Student: One aspartate on the target, a bacterial HTH merR-type domain-containing protein, hydrogen-bonds to three consecutive backbone positions of our starting nanobody.

Target sequence: MLSIGTLSRRTGTKVQTIRYYEEIGLMNEARRTAGGQRRYVEKDLHRLAFIRHSRQLGFSLDSIRELLDLSDNPSQSCAEADSIARRQLRQVEQRIKRLQALKKELKRMVADCQGDSVVECKVLEVLRDHSACLTEHNEIGT

Starting nanobody: QVQLQESGGGLVQAGGSLRLSCAASGSIDSNVPMGWYRQAPGKQREFVAISMAYGTLYAGSVKGRFTISRDNAKNTVYLQMNSLEPEDTAVYYCNVLVGDDLYWGQGTQVTVSA

Modelled complex:
């Protein structure tokens, strides 16, 4: 049996956020000791780790709930599972597109900083004037 | 860092209605869950409602009577409370989950008289 503190440390999720997930039904209700302390099993740790990782990837809580519902209810109809999966796939595709655009911009910034001197390095100029670099390059907006 | 300001609490007779508002400072992504909790005297704080990107969730005790709504342009979440009962008397807290951090408002008192 794991304590809430152990769950918190192993997943990097604050104790109050673990309680929040229980209250909204993302995490199952904890078992209680005679002293009223919350106790968890390894399945709870894996579930919390999944929630944390999905949040880090930019999934909304309702998307995470849908994914957990698929896992929790393997007897769901194929149509319901397919609908959830297609919606999640579209969201993943949108996030991939945004990350690819960011990657392209970062590559352009790194390439601009390949000059021979600090004076020619656009990356350093961007860091000195945060608003100017993206405007000067004007490539994110096209 | 997010700051939350609740408003709209007050005294109302049983059967009445109130609308709570919670404005968040700063930029909040529409994917960020915002919601309402309440705490009656001598009791633990309890879940009331949450607004997520594509859906809402309600505690069983308020389902059908309370409606959460959200205005992303104003960074504001609302709680329409209808058919209020004395058992709904509590301090109502707004919250928002940004990353793994919960942010809470100061609370607004709702008192429902018999």
């Amino acid at each position: 049996m794991l304590s809430i503190g152990t769950l918190s440390r192993r997943t990097g999720t604050k104790v109050q956020t673990i309680r929040y997930y229980e209250e909204i039904g993302l995490m199952n209700e904890a078992r209680r000791t005679a002293g009223g302390q919350r106790r968890y099993v390894e399945k709870d740790l894996h579930r919390l780790a999944f929630i944390r990782h999905s949040r880090q990837l930019g999934f909304s809580l309702d998307s995470i709930r849908e994914l957990l519902d698929l896992s929790d209810n393997p007897s769901q109809s194929c149509a319901e599972a397919d609908s959830i999966a297609r919606r999640q796939l579209r969201q993943v595709e949108q996030r991939i597109k945004r990350l690819q655009a960011l990657k392209k911009e970062l590559k352009r910034m790194v390439a601009d900083c390949q000059g021979d001197s600090v004076v020619e390095c656009k990356v350093l100029e961007v860091l000195r004037d945060h608003s100017a670099c993206l405007t000067e390059h004007n490539e994110i907006g096209t | 860092q997010v700051q939350l300001q609740e408003s709209g609490g007050g005294l109302v007779q049983a059967g009445g209605s109130l609308r709570l508002s919670c404005a968040a400072s700063g930029s909040i992504d529409s994917n960020v869950p915002m919601g309402w909790y309440r705490q009656a005297p001598g009791k633990q704080r309890e879940f009331v409602a949450i607004s997520m990107a594509y859906g809402t969730l309600y505690a069983g005790s308020v389902k059908g009577r309370f409606t959460i709504s959200r205005d992303n342009a104003k960074n504001t979440v609302y709680l329409q409370m209808n058919s209020l009962e004395p058992e709904d008397t509590a301090v109502y807290y707004c919250n928002v989950l940004v990353g793994d951090d919960l942010y809470w408002g100061q609370g607004t008192q709702v008192t429902v008289s018999a």

What surrounds that contact?

Tutor: That is the target's Asp62, held by binder residues 53 to 55 in CDR2, numbering sequentially along each chain rather than by an antibody scheme. The binder's framework meets target Tyr20, Glu23 and Ile24, while CDR3 reaches target Tyr20, Lys14, Arg52 and Arg55. All structures and outcomes here come from computation, not measurement. Each mutant is built on and compared with the best design so far, the reference.

Student: What does D100T do in CDR3?

Tutor: Predicted affinity falls sharply. Binder Asp100 forms a salt bridge with target Arg52 and a backbone hydrogen bond to target Thr17. Threonine is neutral and branches near the backbone, so charge or shape could matter, but the mutant has no reliable pose to tell us which.

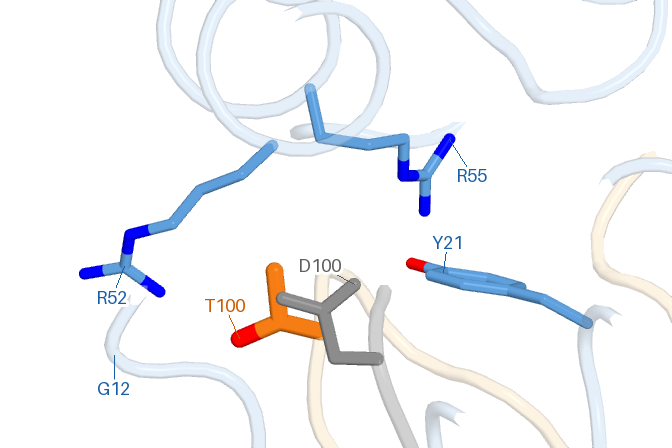
D100T, with the old side chain in gray, the new one in orange, and target Tyr21, Arg52 and Arg55 in blue. The close-ups each come from a single predicted structure, whose polar contacts are dashed; only those that persist from model to model count as bonds in the text.

Student: And P33S, in CDR1?

Tutor: It is predicted to stabilize the complex and becomes the reference. Proline rests against target Leu61, whereas serine only grazes Leu61 and Tyr20. Elsewhere, binder Tyr54 gains contacts with target Glu66 and the Ser63 backbone. Removing the rigid proline may let the loops settle differently.

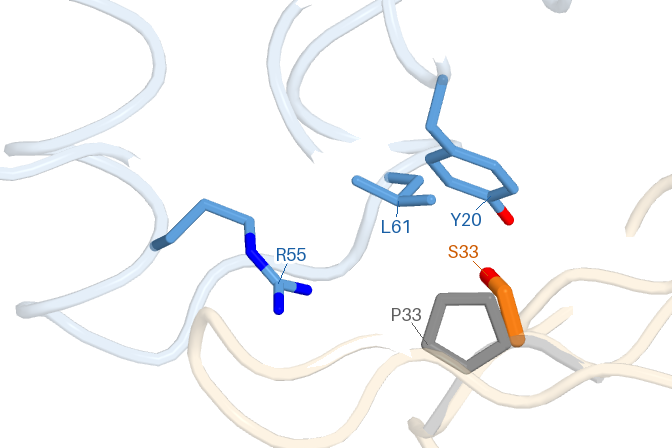
P33S beside target Tyr20, Arg55 and Leu61.

Student: How does Y54R fare in CDR2?

Tutor: Predicted affinity is about the same, so tyrosine stays. Arginine keeps the backbone bond to target Asp62 and trades tyrosine's other contacts for a salt bridge with target Glu66. It also approaches the target's positive Arg87, which may offset that attraction.

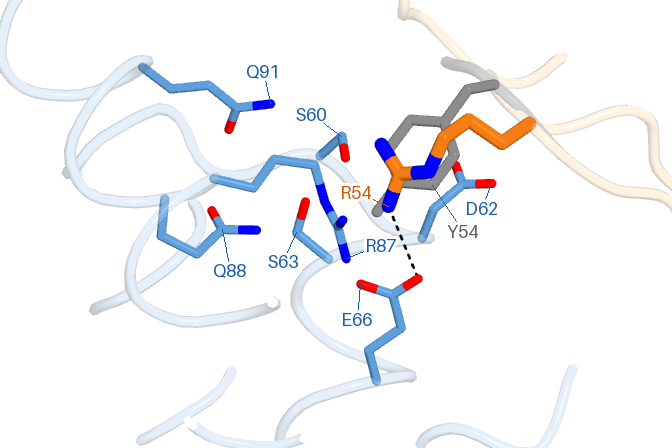
Y54R with target Asp62, Glu66 and Arg87.

Student: What about S33N together with L57I?

Tutor: That mutant is far inferior by the score. In the reference, binder Ser33 lightly brushes target Tyr20 and Leu61, and Leu57 in CDR2 lies against target Ile24. Asparagine adds bulk and isoleucine moves a branch point, but the mutant cannot be placed with confidence, and neither change is isolated.

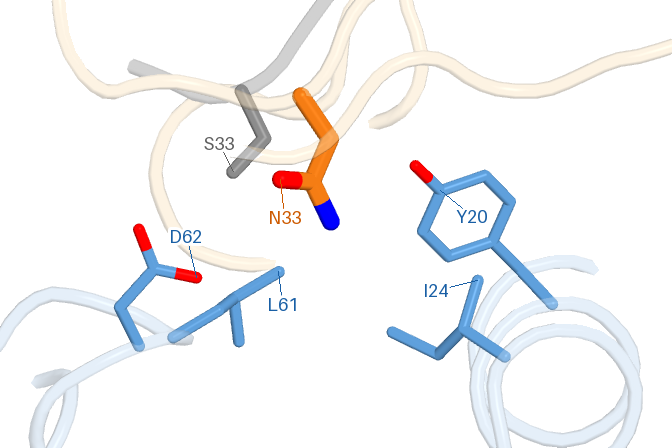
S33N near target Tyr20, Ile24, Leu61 and Asp62.

Student: Suppose CDR3 takes both L97M and D100E.

Tutor: Predicted affinity decreases greatly. Methionine keeps leucine's contacts with target Tyr20, Tyr21 and Leu61 but loses Arg55. Glutamate retains the bonds to target Thr17 and Arg52, while binder Tyr54 loses its bond to target Ser63. These modest shifts hardly explain so large a drop, but keeping the salt bridge is evidently not enough.

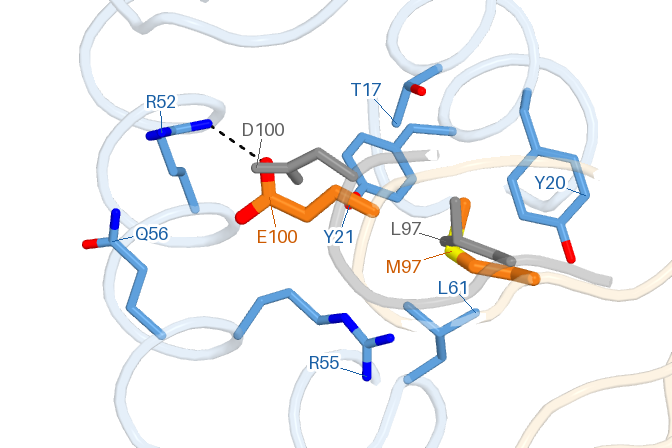
L97M and D100E among target Thr17, Tyr20, Tyr21, Arg52, Arg55 and Leu61.

Student: What happens with A53P in CDR2?

Tutor: The change is predicted to destabilize the complex. Alanine's backbone hydrogen-bonds to target Asp62; proline instead leans on target Ser60. Proline has no amide hydrogen to donate, a likely reason for the loss. Neighbouring binder Tyr54 also lets go of target Ser63 and Glu66.

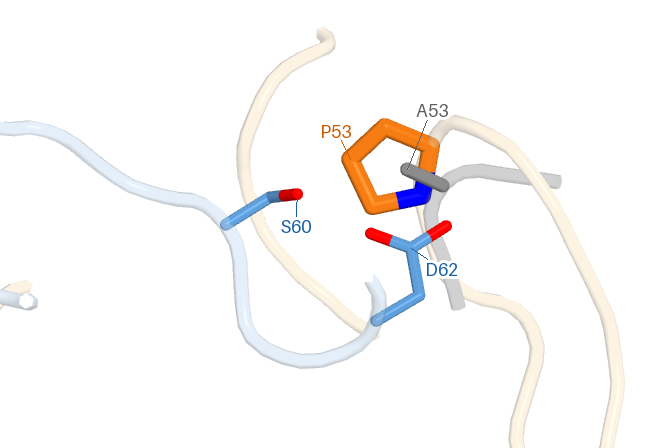
A53P next to target Ser60 and Asp62.

Student: And D29N in CDR1?

Tutor: It is level by the score and is not kept. Neither aspartate nor asparagine makes a lasting contact with the target here, which probably explains why removing the charge matters little.

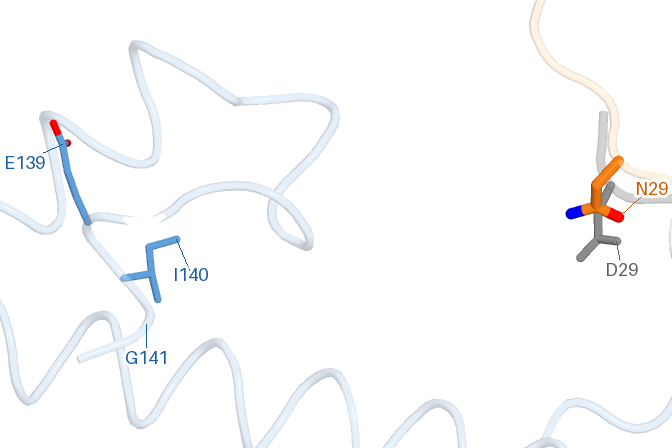
D29N with target Glu139, Ile140 and Gly141.

Student: What if D29Q is combined with D100Y?

Tutor: Predicted affinity falls steeply, and no dependable pose emerges. Binder Asp29 has no steady partner to lose, whereas Asp100 engages target Thr17 and Arg52. A bulky ring at position 100 is therefore the likelier cause, though the pairing leaves that unproven.

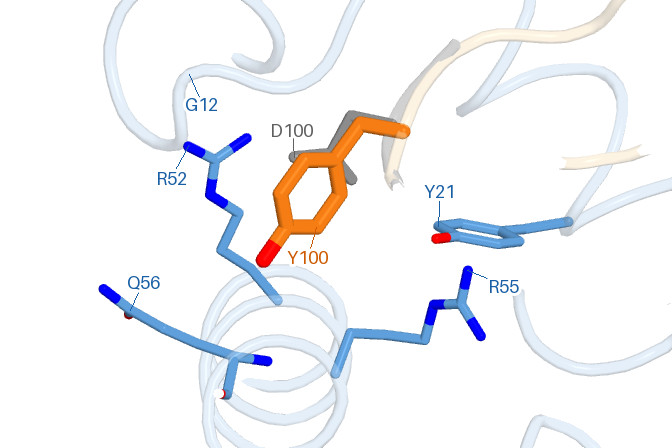
D100Y beside target Tyr21, Arg52, Arg55 and Gln56.

Student: How do I50V and Y54F do together in CDR2?

Tutor: They are predicted to destabilize the complex severely. Binder Ile50 sits against target Ile24, and Tyr54 hydrogen-bonds to target Asp62, Ser63 and Glu66. One change shortens a hydrophobic side chain and the other removes a hydroxyl. The mutant's placement is too uncertain to show which matters.

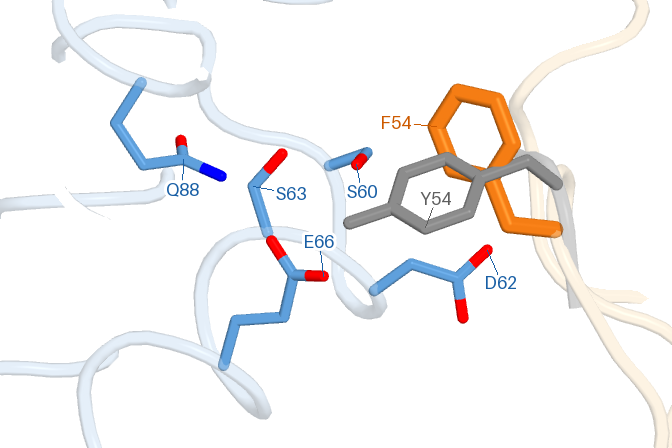
Y54F near target Asp62, Ser63 and Glu66.

Student: What comes of S27M with D100K?

Tutor: By the score, it is greatly inferior, and its pose is unresolved. Binder Ser27 in CDR1 has no stable target contact. Lysine puts a long, positive side chain where aspartate pairs with target Arg52, so repulsion or poor fit is plausible, although S27M may contribute.

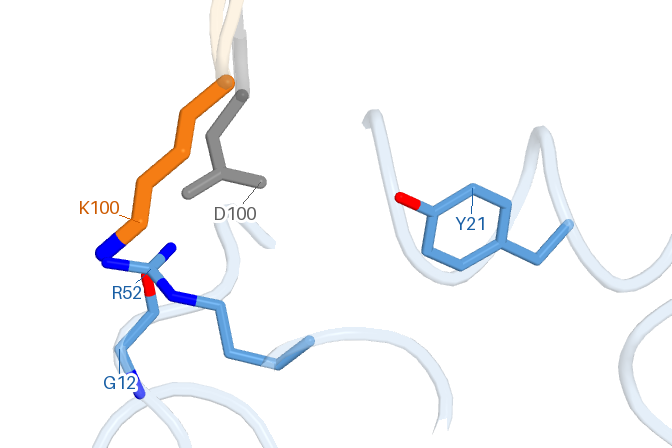
D100K overlaid on the reference pose, with target Gly12, Tyr21 and Arg52.

Student: And D101E in CDR3?

Tutor: Predicted affinity holds steady, and aspartate stays. Both acids form a salt bridge with target Lys14. The longer glutamate also lies along that lysine, to no evident benefit; perhaps a flexible partner accommodates either length.

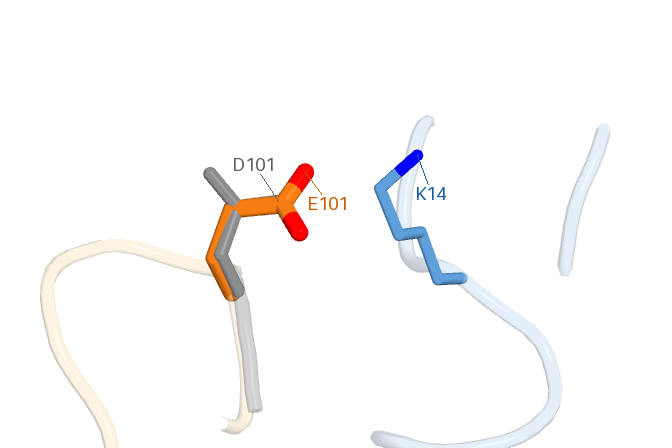
D101E with target Lys14.

Student: What does M52K do in CDR2?

Tutor: It brings a large decrease in predicted affinity. Methionine nestles against target Leu61 and Asp62. Lysine might seem a good partner for the aspartate, yet it yields no convincing pose. The position probably needs a nonpolar side chain to cover the leucine, where burying a charge would be costly.

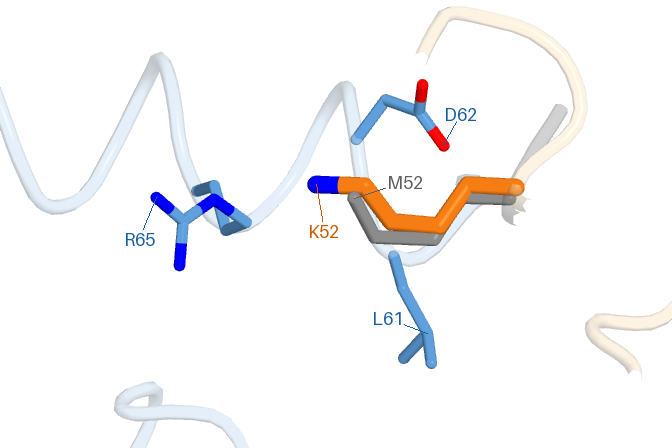
M52K overlaid on the reference pose, with target Leu61, Asp62 and Arg65.

Student: How about N95S, at the base of CDR3?

Tutor: This is predicted to destabilize the complex strongly, leaving no trustworthy pose. Binder Asn95 only skims target Tyr20, so its contacts do not explain the result. It may help support the shape of the loop.

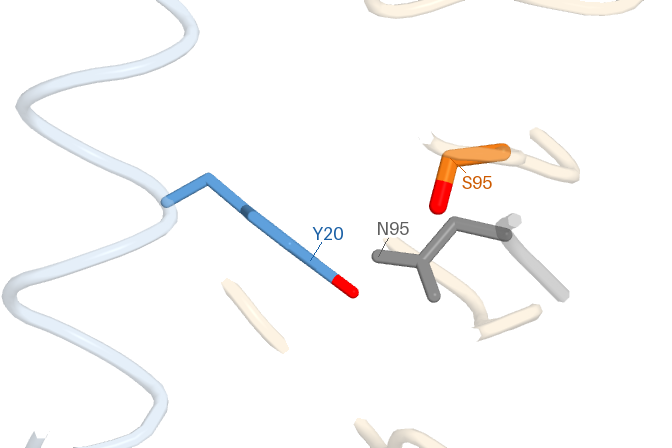
N95S near target Tyr20.

Student: And G55S in CDR2?

Tutor: Predicted affinity increases, and this mutant, which also carries P33S, becomes the reference. Glycine offers target Asp62 only a backbone hydrogen bond. Serine keeps it and adds side-chain bonds to target Asp62 and Arg65, so its small hydroxyl appears to reinforce the existing grip.

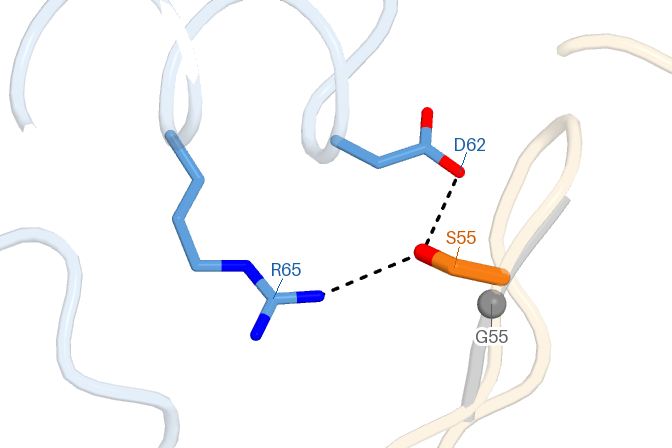
G55S with target Asp62 and Arg65.

Student: What about pairing L97F with D101E?

Tutor: Predicted stability is essentially unchanged, so neither is kept. Phenylalanine still meets target Tyr20, Tyr21 and Leu61, exchanging Arg55 for Thr17, and glutamate keeps the bridge to target Lys14. Binder Gly99 loses its bond to target Arg55, while binder Asp100 gains a bridge to that arginine and leaves target Thr13 and Lys14. Gains and losses may cancel.

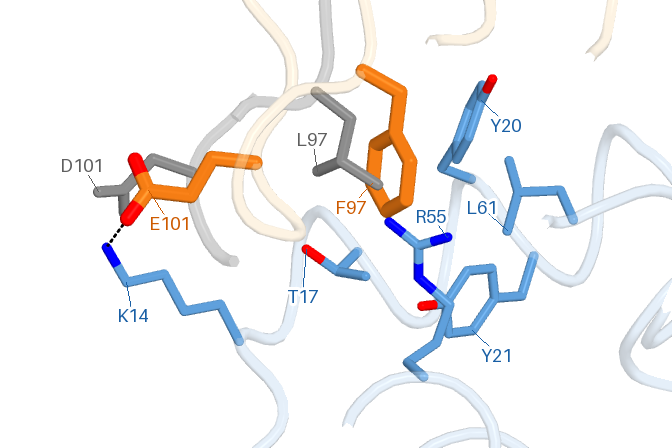
L97F and D101E among target Lys14, Thr17, Tyr20, Tyr21, Arg55 and Leu61.

Student: What happens with V32D in CDR1 plus D100N?

Tutor: The mutant is superior by the score, and both changes enter the reference. Binder Val32 has no steady contact, but Asp32 forms a salt bridge with target Arg55. Binder Asn100 gives up the bridge to target Arg52 and the contacts with Thr13 and Lys14. It keeps the Thr17 bond, hydrogen-bonds to target Tyr21 and the Arg52 backbone, and lies against both arginines. Binder Asn31 also picks up target Arg55, Gly58 and Ser60.

Neither change can take sole credit. Still, asparagine is shaped much like aspartate, unlike threonine, glutamate, tyrosine or lysine, which suggests that fit matters more than negative charge at position 100.

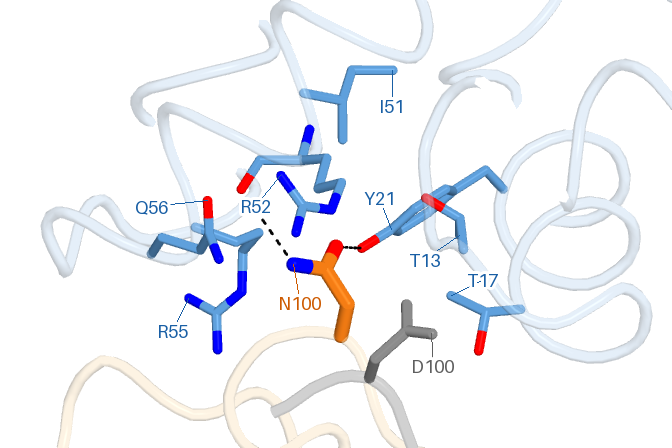
D100N among target Thr17, Tyr21, Arg52 and Arg55.

Student: What does Y54F do by itself?

Tutor: Predicted affinity barely moves, and tyrosine stays. Phenylalanine retains the backbone bond and packing with target Asp62 but drops the contacts with Ser63, Glu66 and Arg87, so those seem dispensable. That casts suspicion on I50V in the earlier pair, although the reference now differs. It also makes the added Tyr54 contacts a doubtful explanation for the gain from P33S.

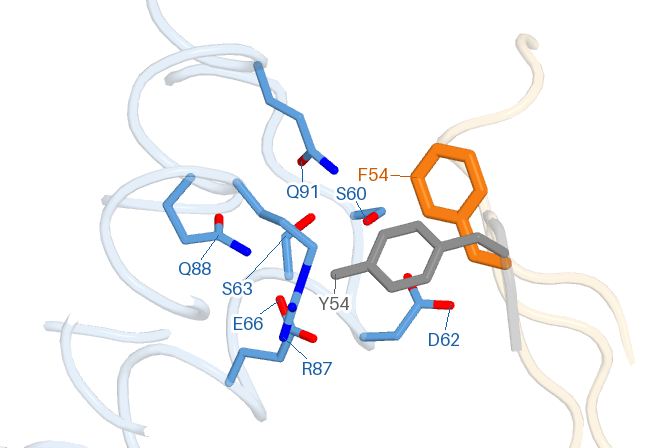
Y54F with target Asp62, Ser63, Glu66 and Arg87.

Student: And L102F in CDR3?

Tutor: Predicted affinity falls a long way. Leucine fits against target Gln16 and Tyr20; phenylalanine touches both and adds Thr17. However, binder Ser33, Tyr54 and Leu97 lose their packing against target Leu61, Arg87 and Arg55, respectively. The larger ring may nudge the whole nanobody out of position.

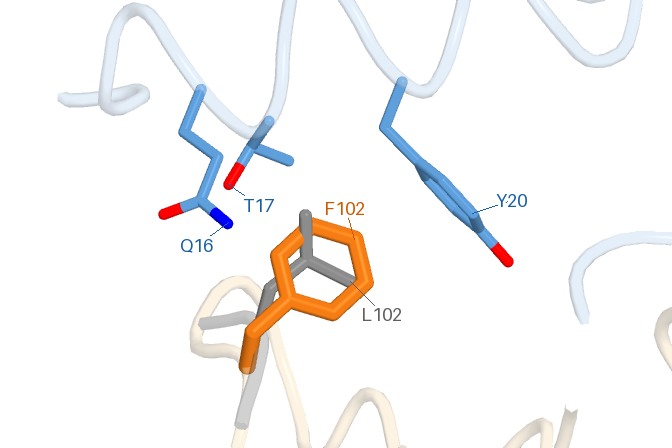
L102F beside target Gln16, Thr17 and Tyr20.

Student: Where does that leave the design?

Tutor: The best overall carries V32D, P33S, G55S and D100N. It is far superior to the start by the score, and its interface is predicted with confidence.

Final nanobody: QVQLQESGGGLVQAGGSLRLSCAASGSIDSNDSMGWYRQAPGKQREFVAISMAYSTLYAGSVKGRFTISRDNAKNTVYLQMNSLEPEDTAVYYCNVLVGNDLYWGQGTQVTVSA

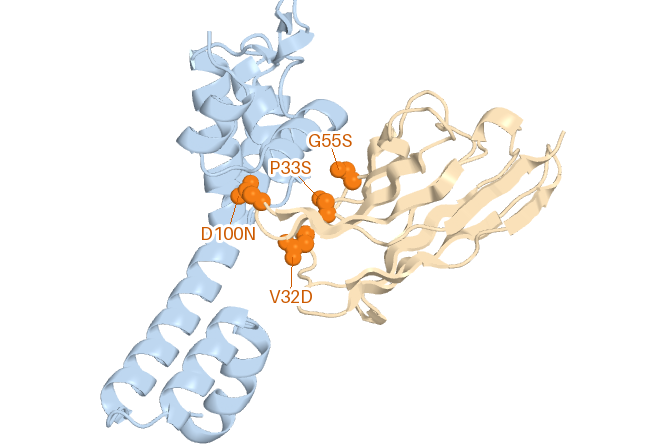
The final complex, with the target in pale blue, the binder in pale orange, and the side chains that differ from the start as orange spheres.

Student: So what does this target want from a binder?

Tutor: The predictions favor nonpolar side chains of closely matched size over target Tyr20, Tyr21, Ile24 and Leu61. Binder Phe47, Met52, Leu57, Leu97 and Leu102 supply them, with Tyr37 also bonding to target Glu23. Around target Asp62, they favor backbone hydrogen bonds from binder positions 53 to 55, helped by serine at 55, and nearby they prefer serine to proline at 33. For the target's basic patch, they favor binder Asp32 facing Arg55 in combination with Asn100 beside Arg52, and either acid at 101 facing Lys14.

Binder positions 29 and 54 tolerate the single changes made there. The predictions argue against proline at 53, lysine at 52, serine at 95 and phenylalanine at 102 and, less directly, against shortening Ile50 or departing from the shape of aspartate and asparagine at 100.